Scientist: The target is PqqD, the coenzyme PQQ synthesis protein D, from Micromonosporaceae. The binder, an 89-residue minibinder, covers a strand with an exposed edge, a neighbouring strand, and a patch of helices and loops beside them. Here are the sequences.

Target: MSEQQTTHRVDRARVVWRQTGQEIVVLDTVGAVYYGLDRSGALLWELLVTGTPESELVARLVRDAPVDPAQARKDVHTFLTELRRHGLLEPV
Starting binder: VIDRDELLRYIVRAEILMPLLRDARRSNDPEYVRYVIDELLEAAVELYHILRRNRGDEPPAVSEEEVPVPGGDRRVEYRILHLRYPLPR

Modelled complex:
Amino acid sequence: MSEQQTTHRVDRARVVWRQTGQEIVVLDTVGAVYYGLDRSGALLWELLVTGTPESELVARLVRDAPVDPAQARKDVHTFLTELRRHGLLEPV
Amino acid sequence: VIDRDELLRYIVRAEILMPLLRDARRSNDPEYVRYVIDELLEAAVELYHILRRNRGDEPPAVSEEEVPVPGGDRRVEYRILHLRYPLPR
Repeated sequence: MSEQQTTHRVDRARVVWRQTGQEIVVLDTVGAVYYGLDRSGALLWELLVTGTPESELVARLVRDAPVDPAQARKDVHTFLTELRRHGLLEPV
Repeated sequence: VIDRDELLRYIVRAEILMPLLRDARRSNDPEYVRYVIDELLEAAVELYHILRRNRGDEPPAVSEEEVPVPGGDRRVEYRILHLRYPLPR
């Protein structure tokens, strides 16, 4: 009877990053690819550094941005899917 | 307008340093690894600012943009992954 969501976390063994203003640049040290994250992506990245369920990412966007919850859920799901597709998150 | 000389400088720097990261990690020299990573991240930050100066609106969710690479055998890839929302200051 587990009601916990999956915790999503940046793969610190693979990536390094640096904040620049309110944005973040990421280096995939294995794939040799740079990634840039804008303000909203960087906001979510900060939560992902410590590890976070998807619902916390959605709550954070809804709190800080003019987006309805249904759209926020879709966009967070897409964002996580892309990060995972590029290998930037720890395997679940 | 993209400054091609500035862009090329950071692309070339990244192209030189990226193979060294693999070799530095194999050498088990953590100070050298840190140096190479710091240089690569500096190049990444400068490339990001160059690319961001000239971007228009992006579609929602995630978009990708590859850095133009002069001379066909260069292997620097840069993608921009972002979730575009106006955020309060």

How does the binder sit on that surface?

Colleague: Its strand, around Arg79 and Leu81, pairs backbone to backbone with the target's Tyr34 and Gly36. Helix 2 lies over the target's Val16 to Val25, with Leu41 on Val16, Trp17 and Arg18, and Arg52 in a salt bridge with Glu23. The C-terminal loop puts Tyr85 among the target's Leu61, Ala65, Val67 and Asp75. Both the poses and the binding effects I describe are computed predictions, not measurements.

Scientist: That start is the first baseline. The first step combines histidine in place of Tyr48, histidine in place of Glu64 and phenylalanine in place of Tyr78. Tyr48, on helix 2, hydrogen-bonds to the target's Glu23 and Leu37 backbone and packs on Val25 and Gly36. Glu64, in a loop, pairs with the target's Arg85 but sits near Glu82. Tyr78, at the strand's start, packs on Tyr34 and Tyr35. What happens?

Colleague: Predicted binding is about the same, so the baseline stays. His48 keeps the Glu23 bond but loses the one to Leu37; His64 only approaches the target's His86; Phe78 keeps Tyr34 alone. Perhaps losing Glu64 costs little because Glu82 repels it while Arg85 attracts it.

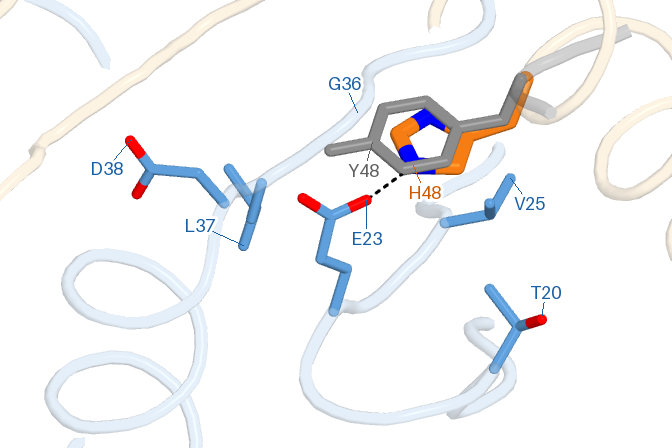
Histidine (orange) in place of Tyr48 (gray), with the target's Thr20, Glu23, Val25, Gly36, Leu37 and Asp38 in blue. Only one of the repeated predictions is pictured each time, with dashes for its possible hydrogen bonds; only those that persist from model to model count as bonds in the text.

Scientist: Next come glycine in place of Pro19, tyrosine in place of Leu21 and aspartate in place of Glu77. Pro19 has no steady contact, Leu21 packs on the target's Thr29 from helix 1, and Glu77, in the loop before the strand, packs on Val33 and pairs by backbone with Tyr34.

Colleague: This version is predicted to bind more weakly, and the baseline holds. Yet Tyr21 and Asp77 keep the old contacts. The losses are elsewhere: Arg25 drops its bond to the target's Thr29, and Leu40 its backbone bond to Tyr34. The contacts don't say which edit is responsible.

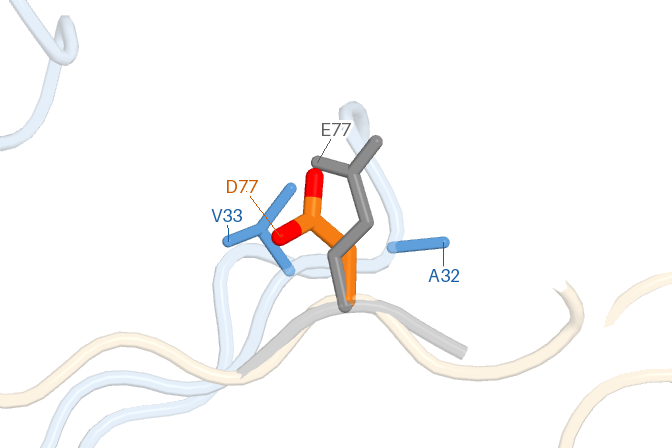
Aspartate in place of Glu77, with the target's Ala32 and Val33.

Scientist: Then phenylalanine in place of Leu21, tryptophan in place of Leu41 and methionine in place of Leu83. Leu21 and Leu41 have the contacts already described. Leu83, just after the strand, bonds by backbone to the target's Asp38 and Ser40 and packs on Ser40 and Leu44.

Colleague: Far weaker binding is predicted, and nothing is carried forward. The model finds no reliable placement, so there are no new contacts to read. Tryptophan's bulk at position 41 may be hard to fit, but the three edits can't be separated.

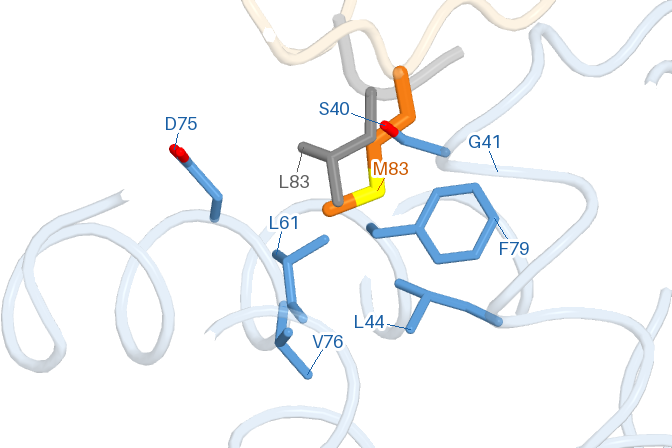
Methionine in place of Leu83, with the target's Ser40, Gly41, Leu44, Leu61, Asp75, Val76 and Phe79.

Scientist: What about glutamate in place of Leu41, glutamine in place of His49 and glutamine in place of Tyr85? His49, on helix 2, hydrogen-bonds to and packs on the target's Thr20. Tyr85 packs on Leu61, Ala65 and Val67 and hydrogen-bonds to Asp75.

Colleague: It is predicted to bind far more weakly; the baseline is unchanged. Again the pose is too uncertain to interpret. One plausible cost is a charge at position 41, facing the target's Val16 and Trp17.

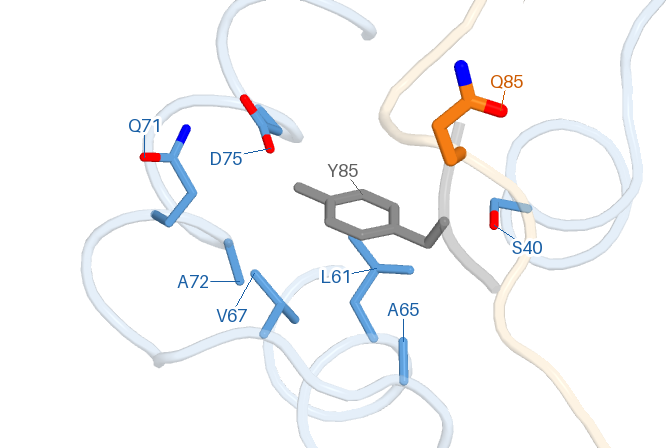
Glutamine in place of Tyr85, laid onto the earlier design's pose, with the target's Ser40, Leu61, Ala65, Val67, Gln71, Ala72 and Asp75.

Scientist: Now leucine in place of Glu42, leucine in place of Ile80 and glutamine in place of Pro88. Glu42 just reaches the target's Arg18 from helix 2, Ile80 just reaches Gly36 from the strand, and Pro88, near the C-terminus, bonds by backbone to Arg39.

Colleague: The prediction is weaker binding, so the baseline stays put. Gln88 gains a backbone bond with the target's Asp64 and packs on Ala65 and Pro66, Leu80 is much as Ile80 was, and Leu42 touches nothing steadily. Removing a negative charge near Arg18 may contribute.

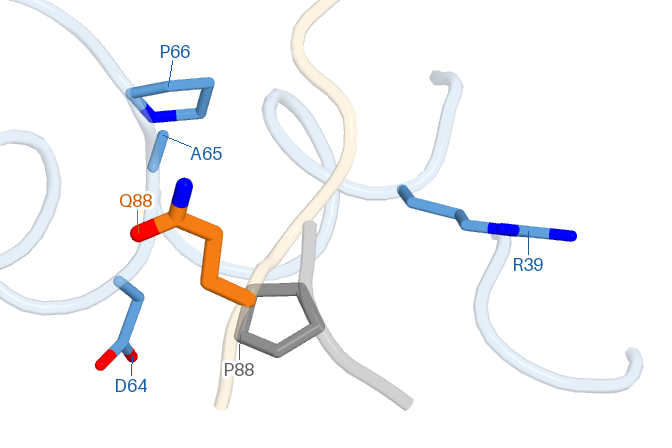
Glutamine in place of Pro88, with the target's Arg39, Asp64, Ala65 and Pro66.

Scientist: The next step has glycine in place of Ala44, proline in place of Glu77 and proline in place of Arg84. Ala44, on helix 2, packs on the target's Val25 and Tyr34. Glu77 still touches Val33 and Tyr34, and Arg84, in the loop after the strand, is close to Asp38.

Colleague: This one is predicted to bind more tightly, and all three edits enter the baseline. Pro77 keeps both contacts, Gly44 retains only a trace of its own, and Pro84 now lies near the target's Asp75. Such small changes don't explain the gain.

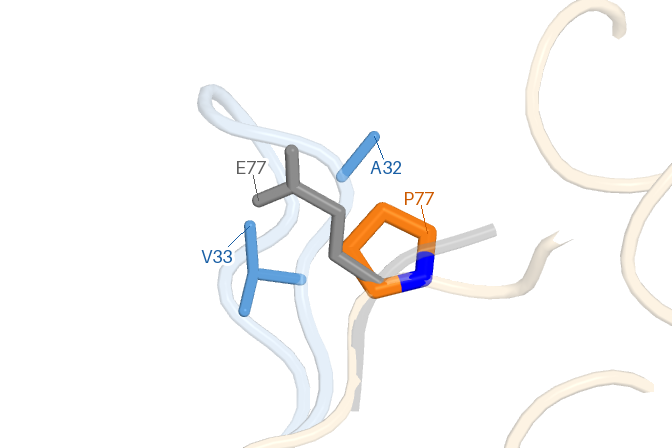
Proline in place of Glu77, with the target's Ala32 and Val33.

Scientist: On that baseline, try aspartate in place of Glu42, serine in place of Glu64 and isoleucine in place of Arg79. Glu42 and Glu64 are as before. Arg79 packs on the target's Tyr35 and His86 while its backbone pairs with Tyr34 and Gly36.

Colleague: No clear change in predicted binding, so none is kept. Asp42 forms a salt bridge with the target's Arg18, and Ser64 has no steady contact. Ile79 keeps the backbone pairing and packs on Val33 and Tyr35, a nonpolar match that may make up for losing His86.

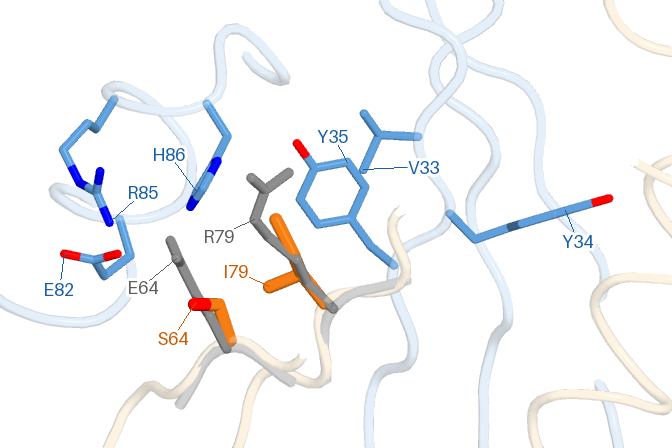
Isoleucine in place of Arg79 and serine in place of Glu64, with the target's Val33, Tyr34, Tyr35, Glu82, Arg85 and His86.

Scientist: And valine in place of Arg25, tryptophan in place of Leu41 and valine in place of Tyr85? Arg25, on helix 1, hydrogen-bonds to the target's Thr29; Leu41 and Tyr85 keep their earlier neighbours.

Colleague: It is predicted to bind far more weakly, and the baseline remains. With no dependable pose, there are no new contacts to describe. Valine lacks the ring and hydroxyl of Tyr85, which may matter, though tryptophan is present at position 41 too.

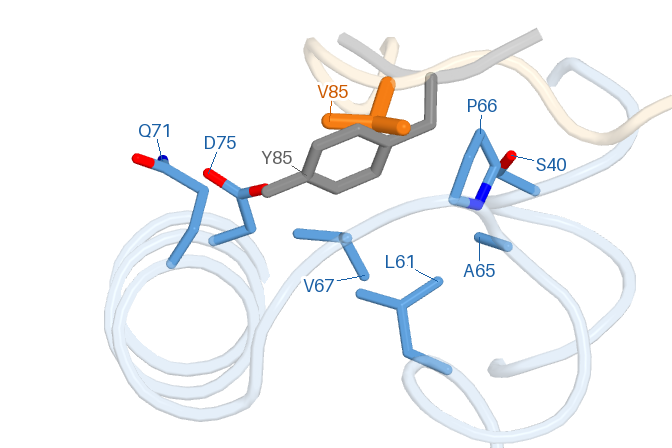
Valine in place of Tyr85, with the target's Ser40, Leu61, Ala65, Pro66, Val67, Gln71 and Asp75.

Scientist: Next, asparagine in place of Leu40, arginine in place of Glu64 and serine in place of Leu83. Leu40, on helix 2, packs on the target's Leu27 and bonds by backbone to Tyr34. Glu64 still pairs with Arg85, and Leu83 now packs on Ser40, Leu44, Asp75 and Phe79.

Colleague: Predicted binding barely moves, and the baseline stands. Asn40 keeps both contacts, while Arg64 finds no steady partner. Ser83 gives up its packing but hydrogen-bonds to the target's Asp38 and Ser40, perhaps a fair exchange of nonpolar for polar contact.

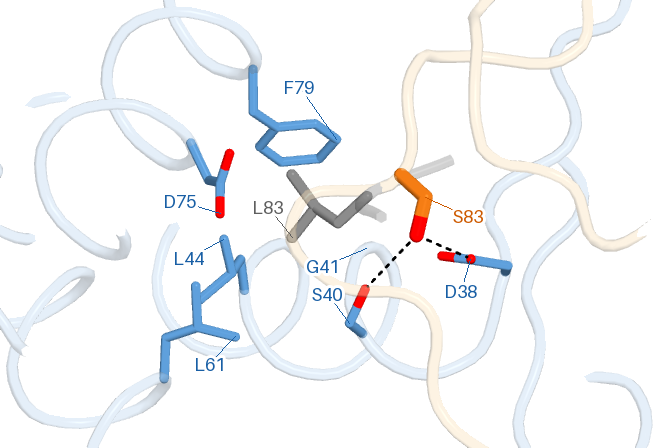
Serine in place of Leu83, with the target's Asp38, Ser40, Gly41, Leu44, Leu61, Asp75 and Phe79.

Scientist: Then glutamine in place of Tyr48, phenylalanine in place of Tyr78 and isoleucine in place of Arg79. Tyr48 bonds to the target's Glu23 and packs on Val25 and Gly36; the other two are as described.

Colleague: Tighter binding is predicted, and all three join the baseline. Gln48 bonds to the target's Glu23 and to the backbone of Ile24. Phe78 packs on Tyr34, Tyr35 and Gly36, and Ile79 again lies on Val33 and Tyr35 with its pairing intact. More nonpolar contact along the strand may help, but the credit is shared.

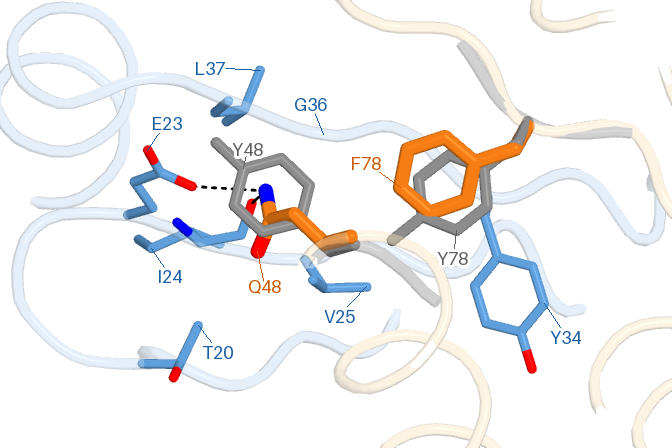
Glutamine in place of Tyr48 and phenylalanine in place of Tyr78, with the target's Thr20, Glu23, Ile24, Val25, Tyr34, Gly36 and Leu37.

Scientist: Now aspartate in place of Ala14, isoleucine in place of Leu21 and phenylalanine in place of Leu40. Ala14, on helix 1, packs on the target's Tyr34, Leu21 on Thr29, and Leu40 on Leu27.

Colleague: The result is predicted to bind far more weakly, so the baseline is untouched. Asp14 loses Tyr34, and Ile21 has only a loose hold near Leu27 and Thr29. Phe40 keeps its backbone bond to Tyr34 but leaves Leu27; that lost nonpolar contact may be part of the cost.

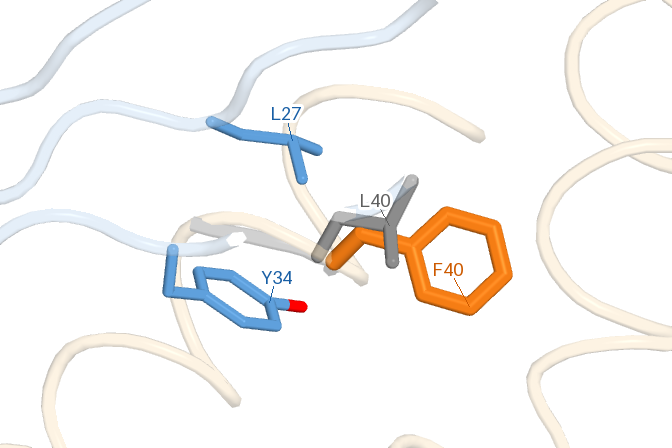
Phenylalanine in place of Leu40, with the target's Leu27 and Tyr34.

Scientist: What of lysine in place of Ile37, histidine in place of Leu81 and asparagine in place of Arg89? Ile37, on helix 2, packs on the target's Val16. Leu81, in the strand, packs on Tyr35 and Leu37 and pairs with Gly36. Arg89, at the C-terminus, has no steady contact.

Colleague: Much weaker binding is predicted, and the baseline stays. Lys37 still packs on Val16, and Asn89 only nears Arg39. His81 keeps its pairing but leaves Tyr35 and Leu37 for Glu82, so a polar ring may be a poor substitute for leucine here.

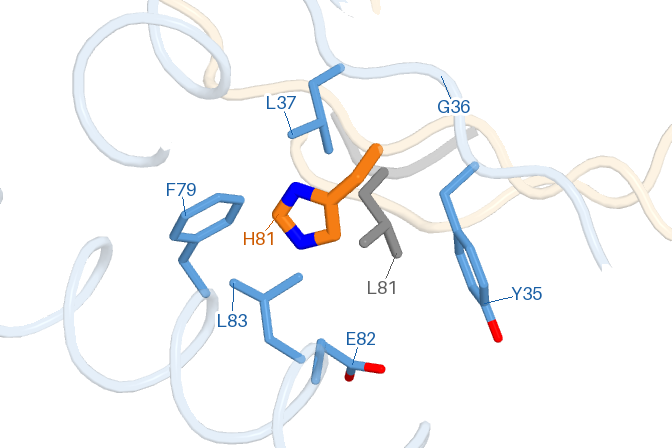
Histidine in place of Leu81, with the target's Tyr35, Gly36, Leu37, Phe79, Glu82 and Leu83.

Scientist: The next edits are methionine in place of Phe78, glutamine in place of Ile79 and valine in place of Arg89. Phe78 and Ile79 have the strand contacts you just gave.

Colleague: This is predicted to bind more weakly, and the baseline keeps Phe78 and Ile79. Met78 even adds the target's Val25, and Val89 packs on Arg39. Gln79 keeps the pairing and Tyr35 but loses Val33, where a polar side chain probably suits less well.

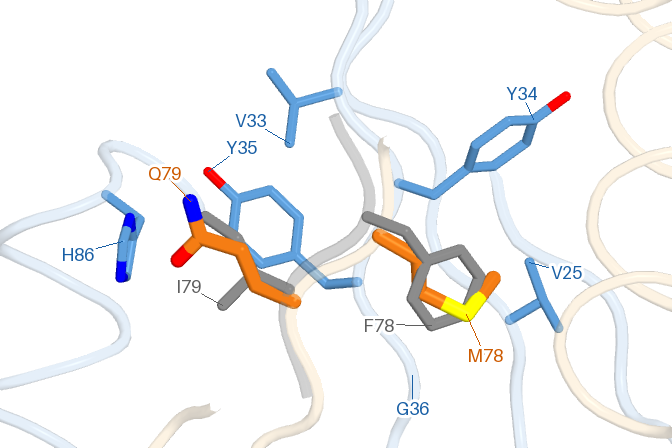
Glutamine in place of Ile79 and methionine in place of Phe78, with the target's Val25, Val33, Tyr34, Tyr35, Gly36 and His86.

Scientist: Consider isoleucine in place of Ala43, histidine in place of Val45 and glutamine in place of Ile80. Ala43 grazes the target's Tyr34 and Val45 packs on Arg18 and Thr20, both from helix 2. Ile80 grazes Gly36.

Colleague: It is predicted to bind far more weakly, leaving the baseline alone. The modelled pose can't be trusted, so the contacts offer no explanation and no single edit can be blamed.

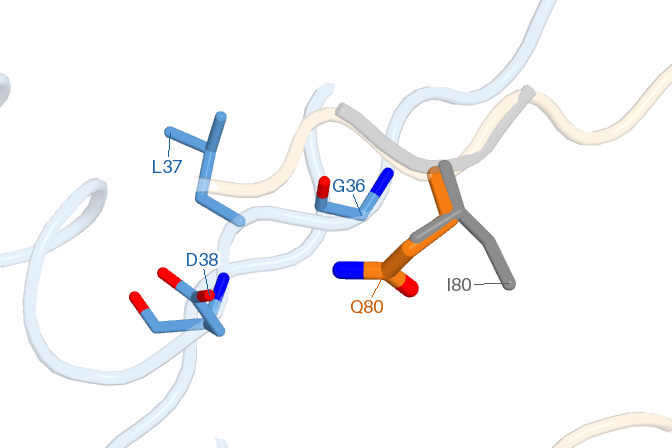
Glutamine in place of Ile80, with the target's Gly36, Leu37 and Asp38.

Scientist: Next, tryptophan in place of Ala14, serine in place of Leu81 and glutamine in place of Tyr85, with all three old residues placed as before.

Colleague: Binding is predicted to be far weaker, and the baseline holds. Trp14 packs on the target's Ala32 and Tyr34. Ser81 loses its pairing and packing, and Gln85 swaps its old neighbours for Asp38. Losing nonpolar contact at both 81 and 85 is a likely cause.

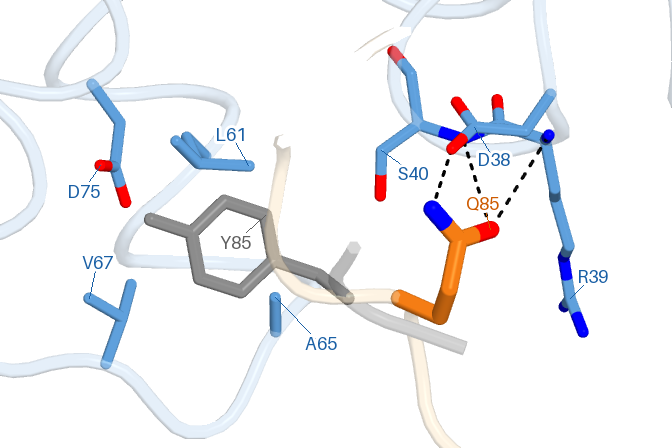
Glutamine in place of Tyr85, with the target's Asp38, Arg39, Ser40, Leu61, Ala65, Val67 and Asp75.

Scientist: And leucine in place of Ile2, tyrosine in place of Leu21 and tryptophan in place of Leu87? Ile2, near the N-terminus, and Leu87, in the C-terminal loop, have no steady contact in this baseline; Leu21 packs on the target's Thr29.

Colleague: That version is predicted to bind more tightly, and all three edits are kept. Leu2 still touches nothing, and Tyr21 stays on Thr29. Trp87 packs on the target's Arg39, Ser40, Leu43, Asp64, Ala65 and Pro66 and hydrogen-bonds to Ser40. Its large aromatic surface probably helps, though no edit is tested alone.

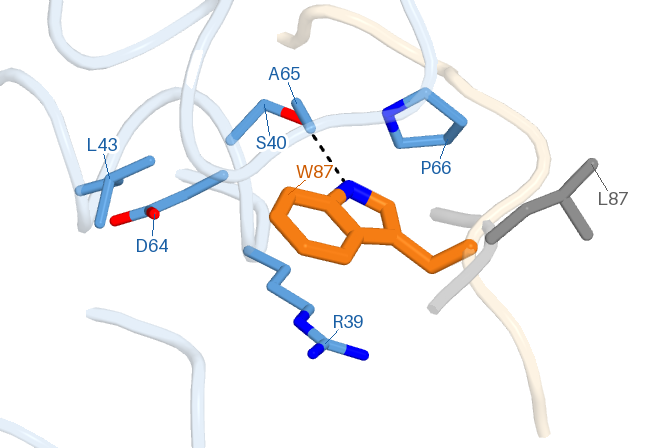
Tryptophan in place of Leu87, with the target's Arg39, Ser40, Leu43, Asp64, Ala65 and Pro66.

Scientist: So which design is best overall?

Colleague: This last baseline, carrying Leu2, Tyr21, Gly44, Gln48, Pro77, Phe78, Ile79, Pro84 and Trp87. It is predicted to bind far more tightly than the start, with a confident modelled interface.

Final binder: VLDRDELLRYIVRAEILMPLYRDARRSNDPEYVRYVIDELLEAGVELQHILRRNRGDEPPAVSEEEVPVPGGDRRVPFIILHLPYPWPR

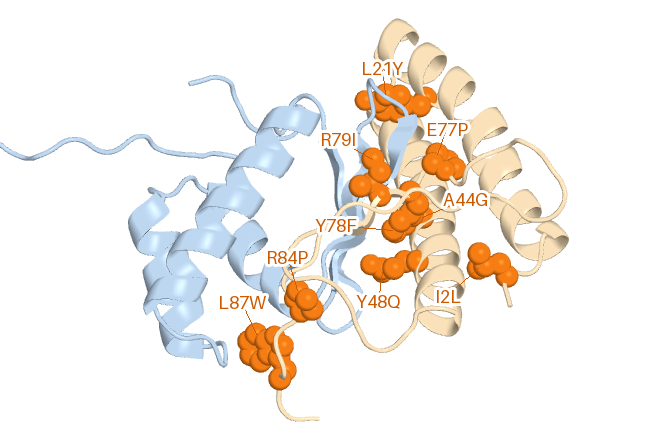
The whole final complex, with the target pale blue, the binder pale orange and the side chains that differ from the start as orange spheres.

Scientist: What does this target want from a binder?

Colleague: The predictions favor a strand that pairs with the target's Tyr34 and Gly36 and shows it nonpolar side chains: phenylalanine at 78, isoleucine at 79, leucine at 81. Polar replacements at 81 appear only in much weaker designs, and glutamine at 79 in a weaker one.

They also favor keeping Tyr85 in its pocket, since glutamine or valine there always accompanies a large loss, and a broad aromatic at 87 beside it. On helix 2, leucine at 41 looks best left alone: tryptophan and glutamate both come with large losses. Glutamine suits 48, facing Glu23, and a negative charge at 42 suits Arg18.

Position 64 is tolerant, as three replacements leave predicted binding about level. Position 21 is unsettled: tyrosine appears in one weaker design and one tighter one. Because edits always come in threes, these are leanings, not proofs.